Client: The target is a phage tail protein from Bacteroidota.

Target sequence: MHLRKTYRIELNGVKIGTTDFEFADTPMGVIHGKINFENLESPYELFKSHCKKHNVVINQDNKEFKFIDTQVIPELKVYLENGTELNGWGGAITGMEKDDFEIQFGGITSELMQKEFKHHYDKYYGTE

Starting minibinder: NPEHLYFADIAKQRGMTKDQYLRIADAKFKPRRERRFRRHVARKLGEPPKPEDLIGADEDEAAQ

In silico complex, binder last:
Amino acid sequence: MHLRKTYRIELNGVKIGTTDFEFADTPMGVIHGKINFENLESPYELFKSHCKKHNVVINQDNKEFKFIDTQVIPELKVYLENGTELNGWGGAITGMEKDDFEIQFGGITSELMQKEFKHHYDKYYGTE
Amino acid sequence: NPEHLYFADIAKQRGMTKDQYLRIADAKFKPRRERRFRRHVARKLGEPPKPEDLIGADEDEAAQ
């Protein structure tokens, strides 16, 4: 069994939670996973407020279900356990309610996928 | 499934901009995000989800 790695997520330099990036669309160079927030009362309001303030496009916003779906948020950063920033073309947020949020992070090169997300690479290509 | 089908590498090699790549990725993932939301709405309303909204649901719940 492959041990899951946990990645730190920061917004504007402040840790908001973690993700395991348990899913991937490997040939696209995209990884995604559930966000485990730390002490955050309303992720919906946090991301909505941030996107409005920083002119990040919101694809959908449904207040009844506290659903939000964003384009890439430049101020959203991801870090490996060793503290190194995850290189790529950025992360976007989709989620609803208090704790049903996911980050999608794109632009992962095949080299990085093979080094850091080898399980995802091998599952799709069956090569190693 | 050859390595030459790795789109993020191809996009970079062909000079695709970050915004062009991200738009393609967003369009590809949008149906999944919309299905997730509609399944949630169905649960909140006490209704069974539509069959088309169950596409990929097992994979979305699975751990890797």

Consultant: All structures and binding effects here are computed predictions, not measurements.

Client: What does the first step, Lys18Leu in the binder, do?

Consultant: It is predicted to destabilize the complex severely. Both side chains rest against target Trp89 from the binder's second helix, so the contacts don't explain the loss. The starting design remains the reference, the best so far, on which each step builds.

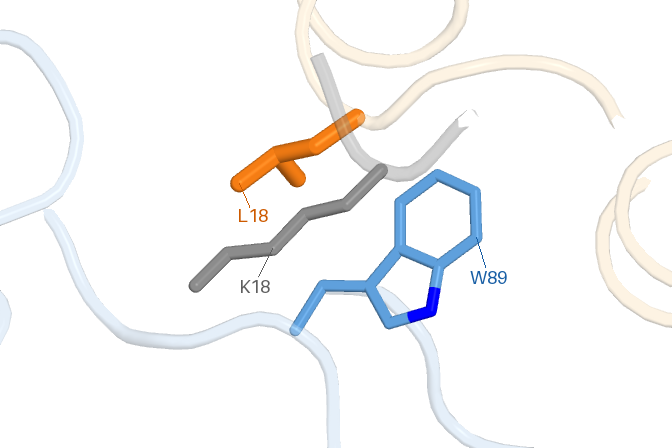
Lys18Leu beside target Trp89, with the old side chain gray, the new one orange and target residues blue. In every panel, a dashed line is a polar contact in that particular model; a bond that most other predictions lack is treated as absent in the text.

Client: What about Phe7Val with Arg43His?

Consultant: The pair is predicted to impair binding. In the first helix, Val7 keeps the backbone hydrogen bond to target Pro27 and still touches target Met28. Neither residue at 43 makes lasting contact. Binder Phe29 leaves target His32, but neither replacement can be singled out.

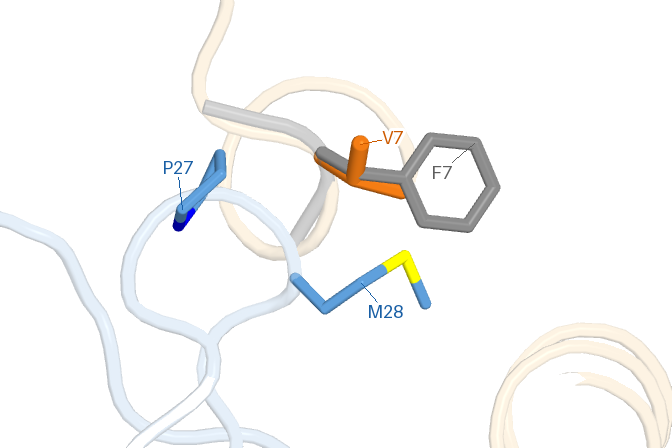
Phe7Val with target Pro27 and Met28.

Client: And Ala25Gly?

Consultant: This variant is expected to be a weaker binder. Alanine only grazes target Met28 and Val30, and glycine is similarly peripheral. Glycine may loosen the second helix, where Lys28 loses its packing on target Met28 and Arg33 its hydrogen bond to target Gln104.

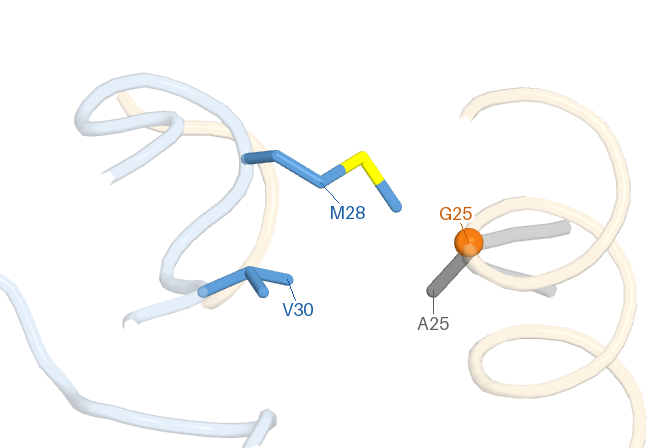
Ala25Gly near target Met28 and Val30.

Client: How do Lys30Arg and His40Tyr fare?

Consultant: They are predicted to be harmless, without a gain. Arg30 adds a hydrogen bond to target Asn59. Tyr40 keeps histidine's contacts with target Met96 and Glu97 and reaches target Phe65. Binder Arg36 loses its salt bridge to target Asp100, perhaps offsetting these additions.

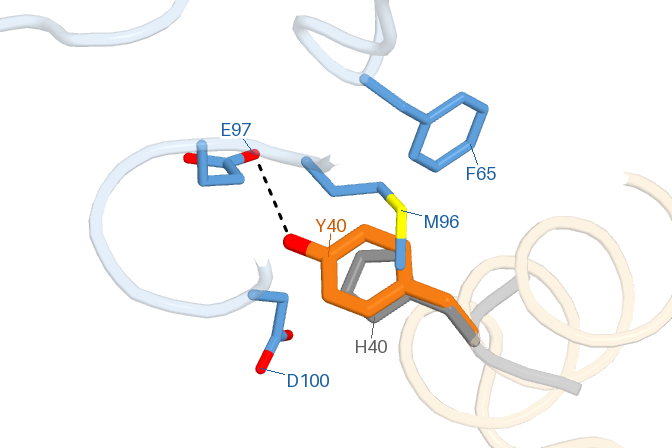
His40Tyr among target Phe65, Met96, Glu97 and Asp100.

Client: Asn1Met together with Val41Tyr?

Consultant: That step is predicted to be harmful. Position 1 has no lasting contact either way, and Tyr41 lies against target Phe65 as valine does. Binder Phe37 loses target Asn62, so the larger ring may disturb its neighbour, though its effect isn't isolated.

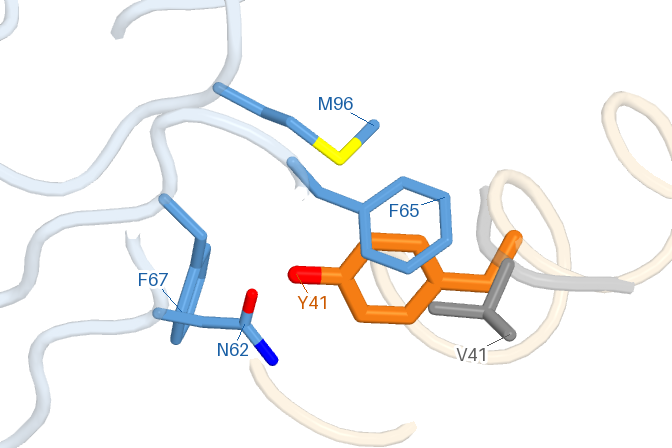
Val41Tyr with target Asn62, Phe65, Phe67 and Met96.

Client: What happens with Lys28Leu and His40Leu?

Consultant: Together they are predicted to improve binding. Leu28 gives up a salt bridge to target Asp25 but stays against target Met28. Leu40 keeps target Met96 and trades contact with target Glu97 for packing on Asp100. Leucine plausibly suits these nonpolar methionines. Binder His4 also gains target Tyr121 and Tyr125. Both replacements enter the reference.

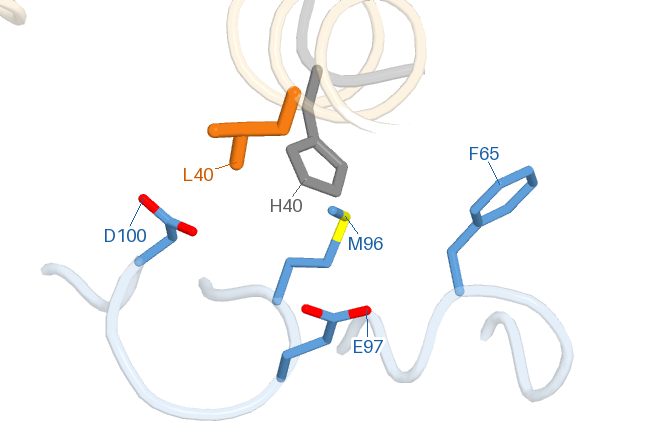
His40Leu among target Phe65, Met96, Glu97 and Asp100.

Client: And Tyr21Phe with Asp60Gln?

Consultant: They are predicted to destabilize the complex. Without its hydroxyl, residue 21 still packs against target Trp89 but loses hydrogen bonds to the target backbone at Met28, Gly29 and Gly107. That probably outweighs any relief from removing Asp60's negative charge near target Glu102.

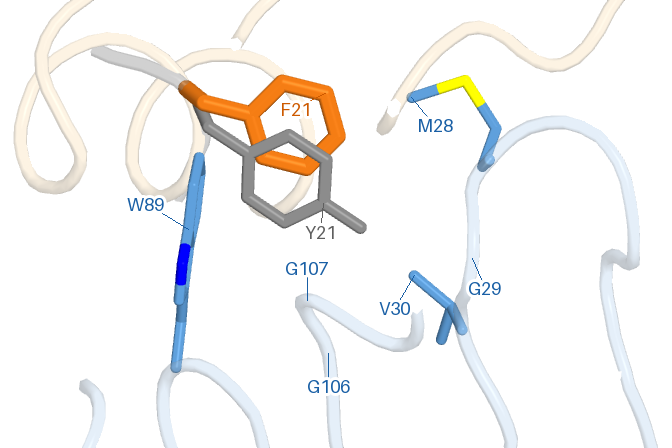
Tyr21Phe with target Met28, Gly29, Trp89 and Gly107.

Client: What does Arg33Asn do?

Consultant: It is predicted to leave binding about the same, so Arg33 stays. Asparagine loses the salt bridge to target Asp69, but hydrogen bonds to the target's Asp69 and Gln104 and keeps the packing on Asp69 and Thr94, which apparently compensates.

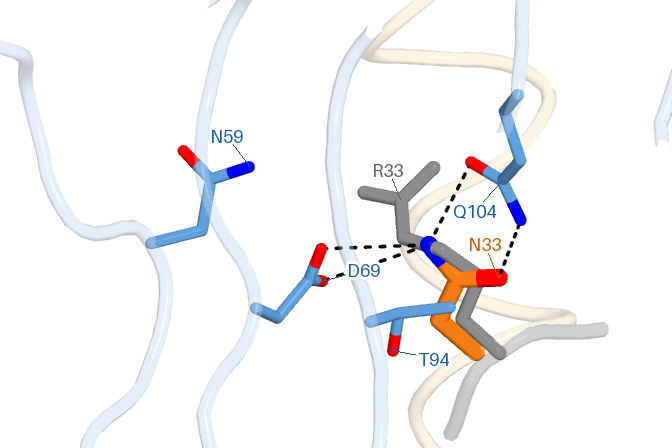
Arg33Asn facing target Asn59, Asp69, Thr94 and Gln104.

Client: Lys18Glu plus Asp26Asn?

Consultant: The result is expected to be a weaker binder. Glu18 still touches target Trp89, while Asn26 loses aspartate's hydrogen bond to target Gln71. The salt bridge from binder Arg36 to target Glu102 also goes. Either replacement could be responsible.

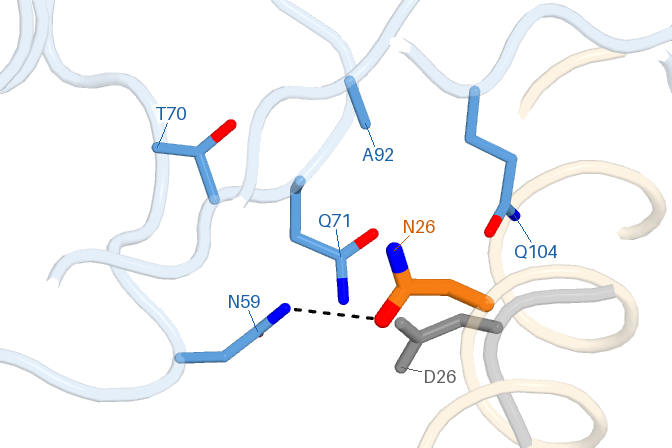
Asp26Asn near target Asn59, Thr70, Gln71 and Gln104.

Client: How about Thr17Ile and Leu40Asn?

Consultant: This step is predicted to impair binding greatly. Loop residue 17 only brushes target Trp89 in either form. Asn40 touches target Met96 and hydrogen bonds to target Asp100, but a polar amide may cover the methionine poorly. Salt bridges shift too: binder Arg36 moves from target Glu102 to Asp100, which binder Arg43 leaves. The blame can't be divided.

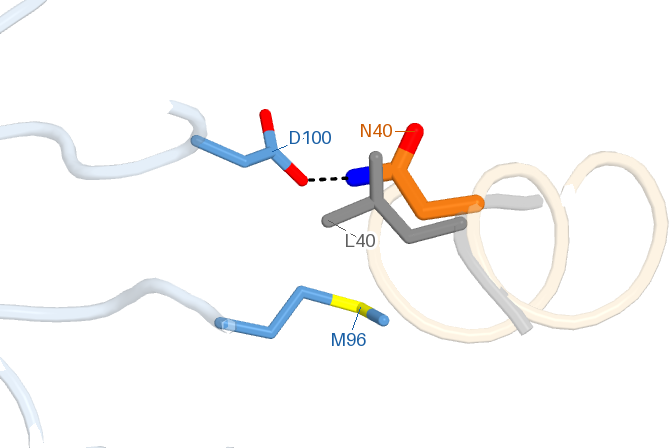
Leu40Asn beside target Met96 and Asp100.

Client: And Arg33Ser?

Consultant: Serine is predicted to be harmful. It hydrogen bonds to target Asp69 but loses the salt bridge and the packing on target Asp69 and Thr94. Since asparagine is tolerated, filling this space seems to matter more than charge.

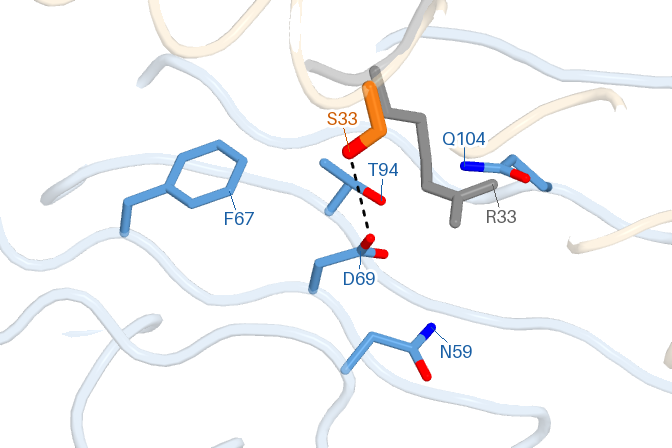
Arg33Ser facing target Asp69, Thr94 and Gln104.

Client: What about Leu22Asn?

Consultant: It is predicted to stabilize the complex. Asn22 keeps leucine's contact with target Val72 and adds a hydrogen bond to the backbone of target Trp89. Satisfying that backbone group, which a leucine side chain cannot do, likely explains the gain. Asn22 joins the reference.

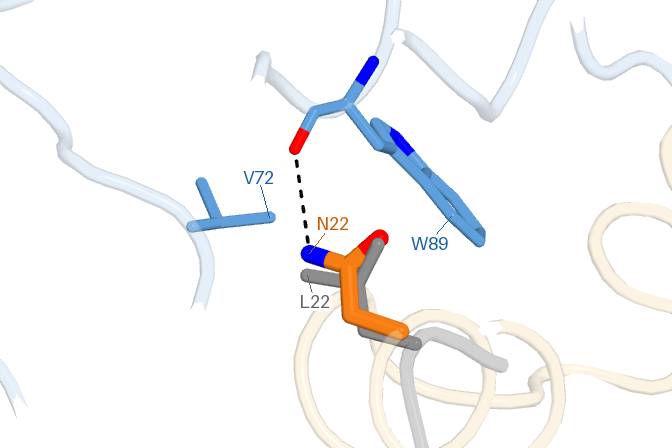
Leu22Asn with target Val72 and Trp89.

Client: Phe37Ser combined with Leu45Tyr?

Consultant: The combination is predicted to impair binding. Phe37 spans the target's Asn62, Phe65 and Phe67, whereas serine reaches only Phe67. Tyr45 meets target Phe65 more fully than leucine does, but seemingly cannot make up for the missing ring.

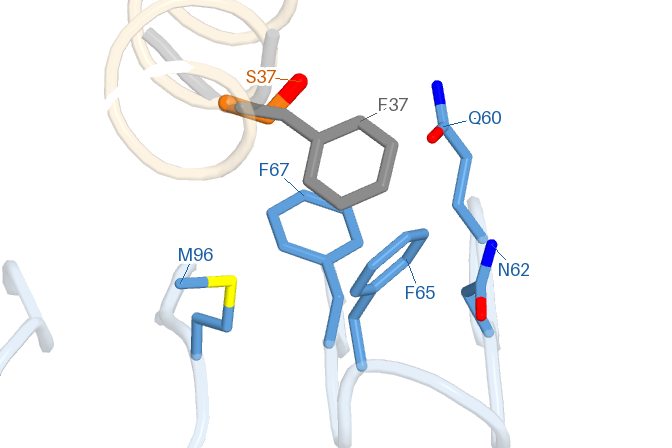
Phe37Ser among target Asn62, Phe65 and Phe67.

Client: What do Tyr6Thr and Lys44Arg do?

Consultant: They are predicted to be harmless, and the reference stands. In the binder's opening loop, Thr6 retains the target's Gly29, Ser110 and a hydrogen bond to the Ile108 backbone, while shedding tyrosine's other contacts. Arg44 preserves lysine's packing and its salt bridge to target Glu97. New contacts nearby, including binder His4 with target Ser110, may compensate.

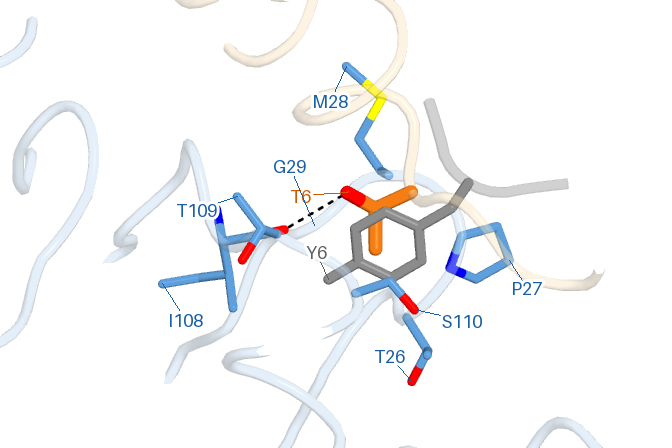
Tyr6Thr with target Thr26, Gly29, Ile108, Thr109 and Ser110.

Client: And Lys12Asn with Tyr21Phe?

Consultant: This variant is expected to be a weaker binder. Lys12 lies along target Trp89 and Thr109 and hydrogen bonds to the backbone of target Gly107, whereas asparagine merely grazes Trp89. Phe21 again lacks the hydroxyl's bonds. Both losses plausibly count, though neither replacement appears alone.

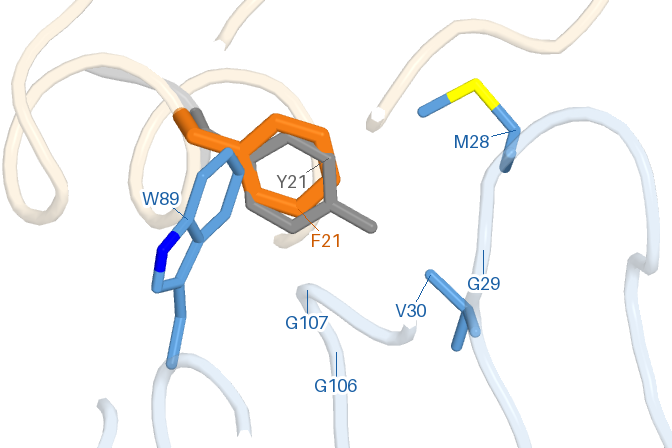
Tyr21Phe near target Met28, Trp89, Gly106 and Gly107.

Client: How do Lys12Arg and Phe29His fare?

Consultant: They are predicted to be helpful. Arg12 keeps lysine's contacts. His29 gives up packing on target Met28 and Val30, but stays against target Asp25 and Gln104 and adds a hydrogen bond to that aspartate. A polar ring may suit this spot better, although the credit belongs to the pair. Both carry forward.

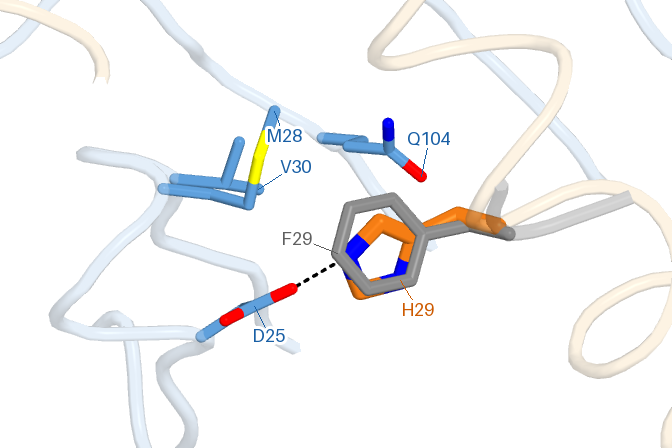
Phe29His with target Asp25, Met28, Val30 and Gln104.

Client: What about Asn1Pro?

Consultant: It is predicted to make little difference, so Asn1 stays. Both residue 1 and binder His4 lose hydrogen bonds to target Tyr121, suggesting that these bonds near the chain's end contribute little.

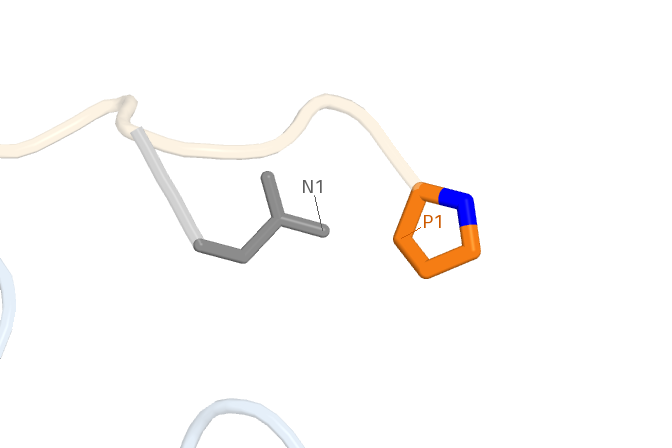
Asn1Pro, with the old binder laid onto the new pose and no target residue close enough to draw.

Client: And Tyr6Thr with Leu28Tyr?

Consultant: They are predicted to neither stabilize nor destabilize the complex, and the reference is unchanged. Tyr28 rests on target Met28 as leucine does. Thr6 again has a smaller footprint but keeps its bond to the backbone of target Ile108, so the ring at position 6 appears dispensable.

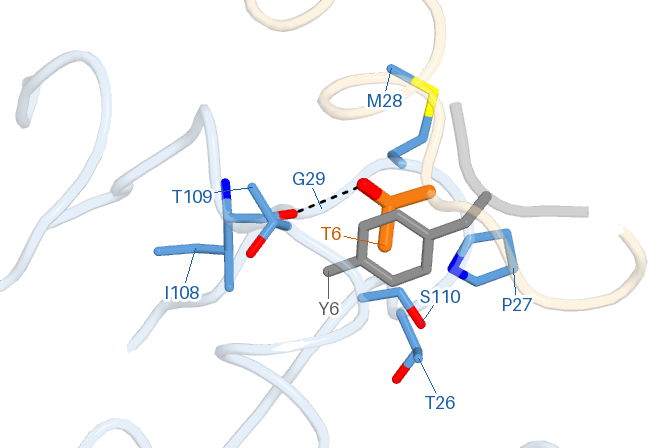
Tyr6Thr beside target Gly29, Ile108 and Ser110.

Client: Which design is best overall?

Consultant: The one carrying Lys12Arg, Leu22Asn, Lys28Leu, Phe29His and His40Leu. It is expected to be a much stronger binder than the start, and its interface is modelled with confidence.

Final sequence: NPEHLYFADIARQRGMTKDQYNRIADALHKPRRERRFRRLVARKLGEPPKPEDLIGADEDEAAQ

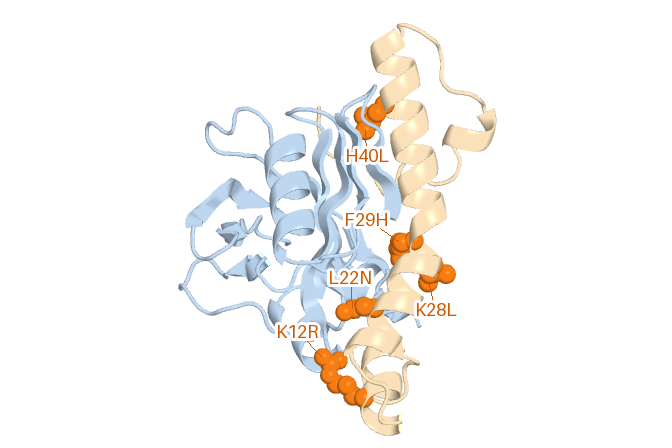
The final complex, with the target pale blue, the binder pale orange and side chains that differ from the start as orange spheres.

Client: What does this target want from a binder?

Consultant: The predictions favor side chains that hydrogen bond to the target backbone around Trp89 and Gly107: the binder's Tyr21, Asn22 and a long basic residue at 12. Of the gains, only Asn22's is isolated.

Along the second helix, they favor leucine or tyrosine at 28 against target Met28, Phe37 against target Phe65 and Phe67, and Leu40 against target Met96. The target's acidic groups suit polar partners: His29 for target Asp25, arginine or asparagine at 33 for target Asp69, and lysine or arginine at 44 for target Glu97. Binder positions 1 and 6 allow some variation.

They disfavor leucine at 18, glycine at 25 and serine at 33. Less certainly, because the evidence comes from pairs, they also argue against removing Tyr21's hydroxyl, shrinking Phe7 or Phe37, enlarging Val41, or placing asparagine at 12, 26 or 40.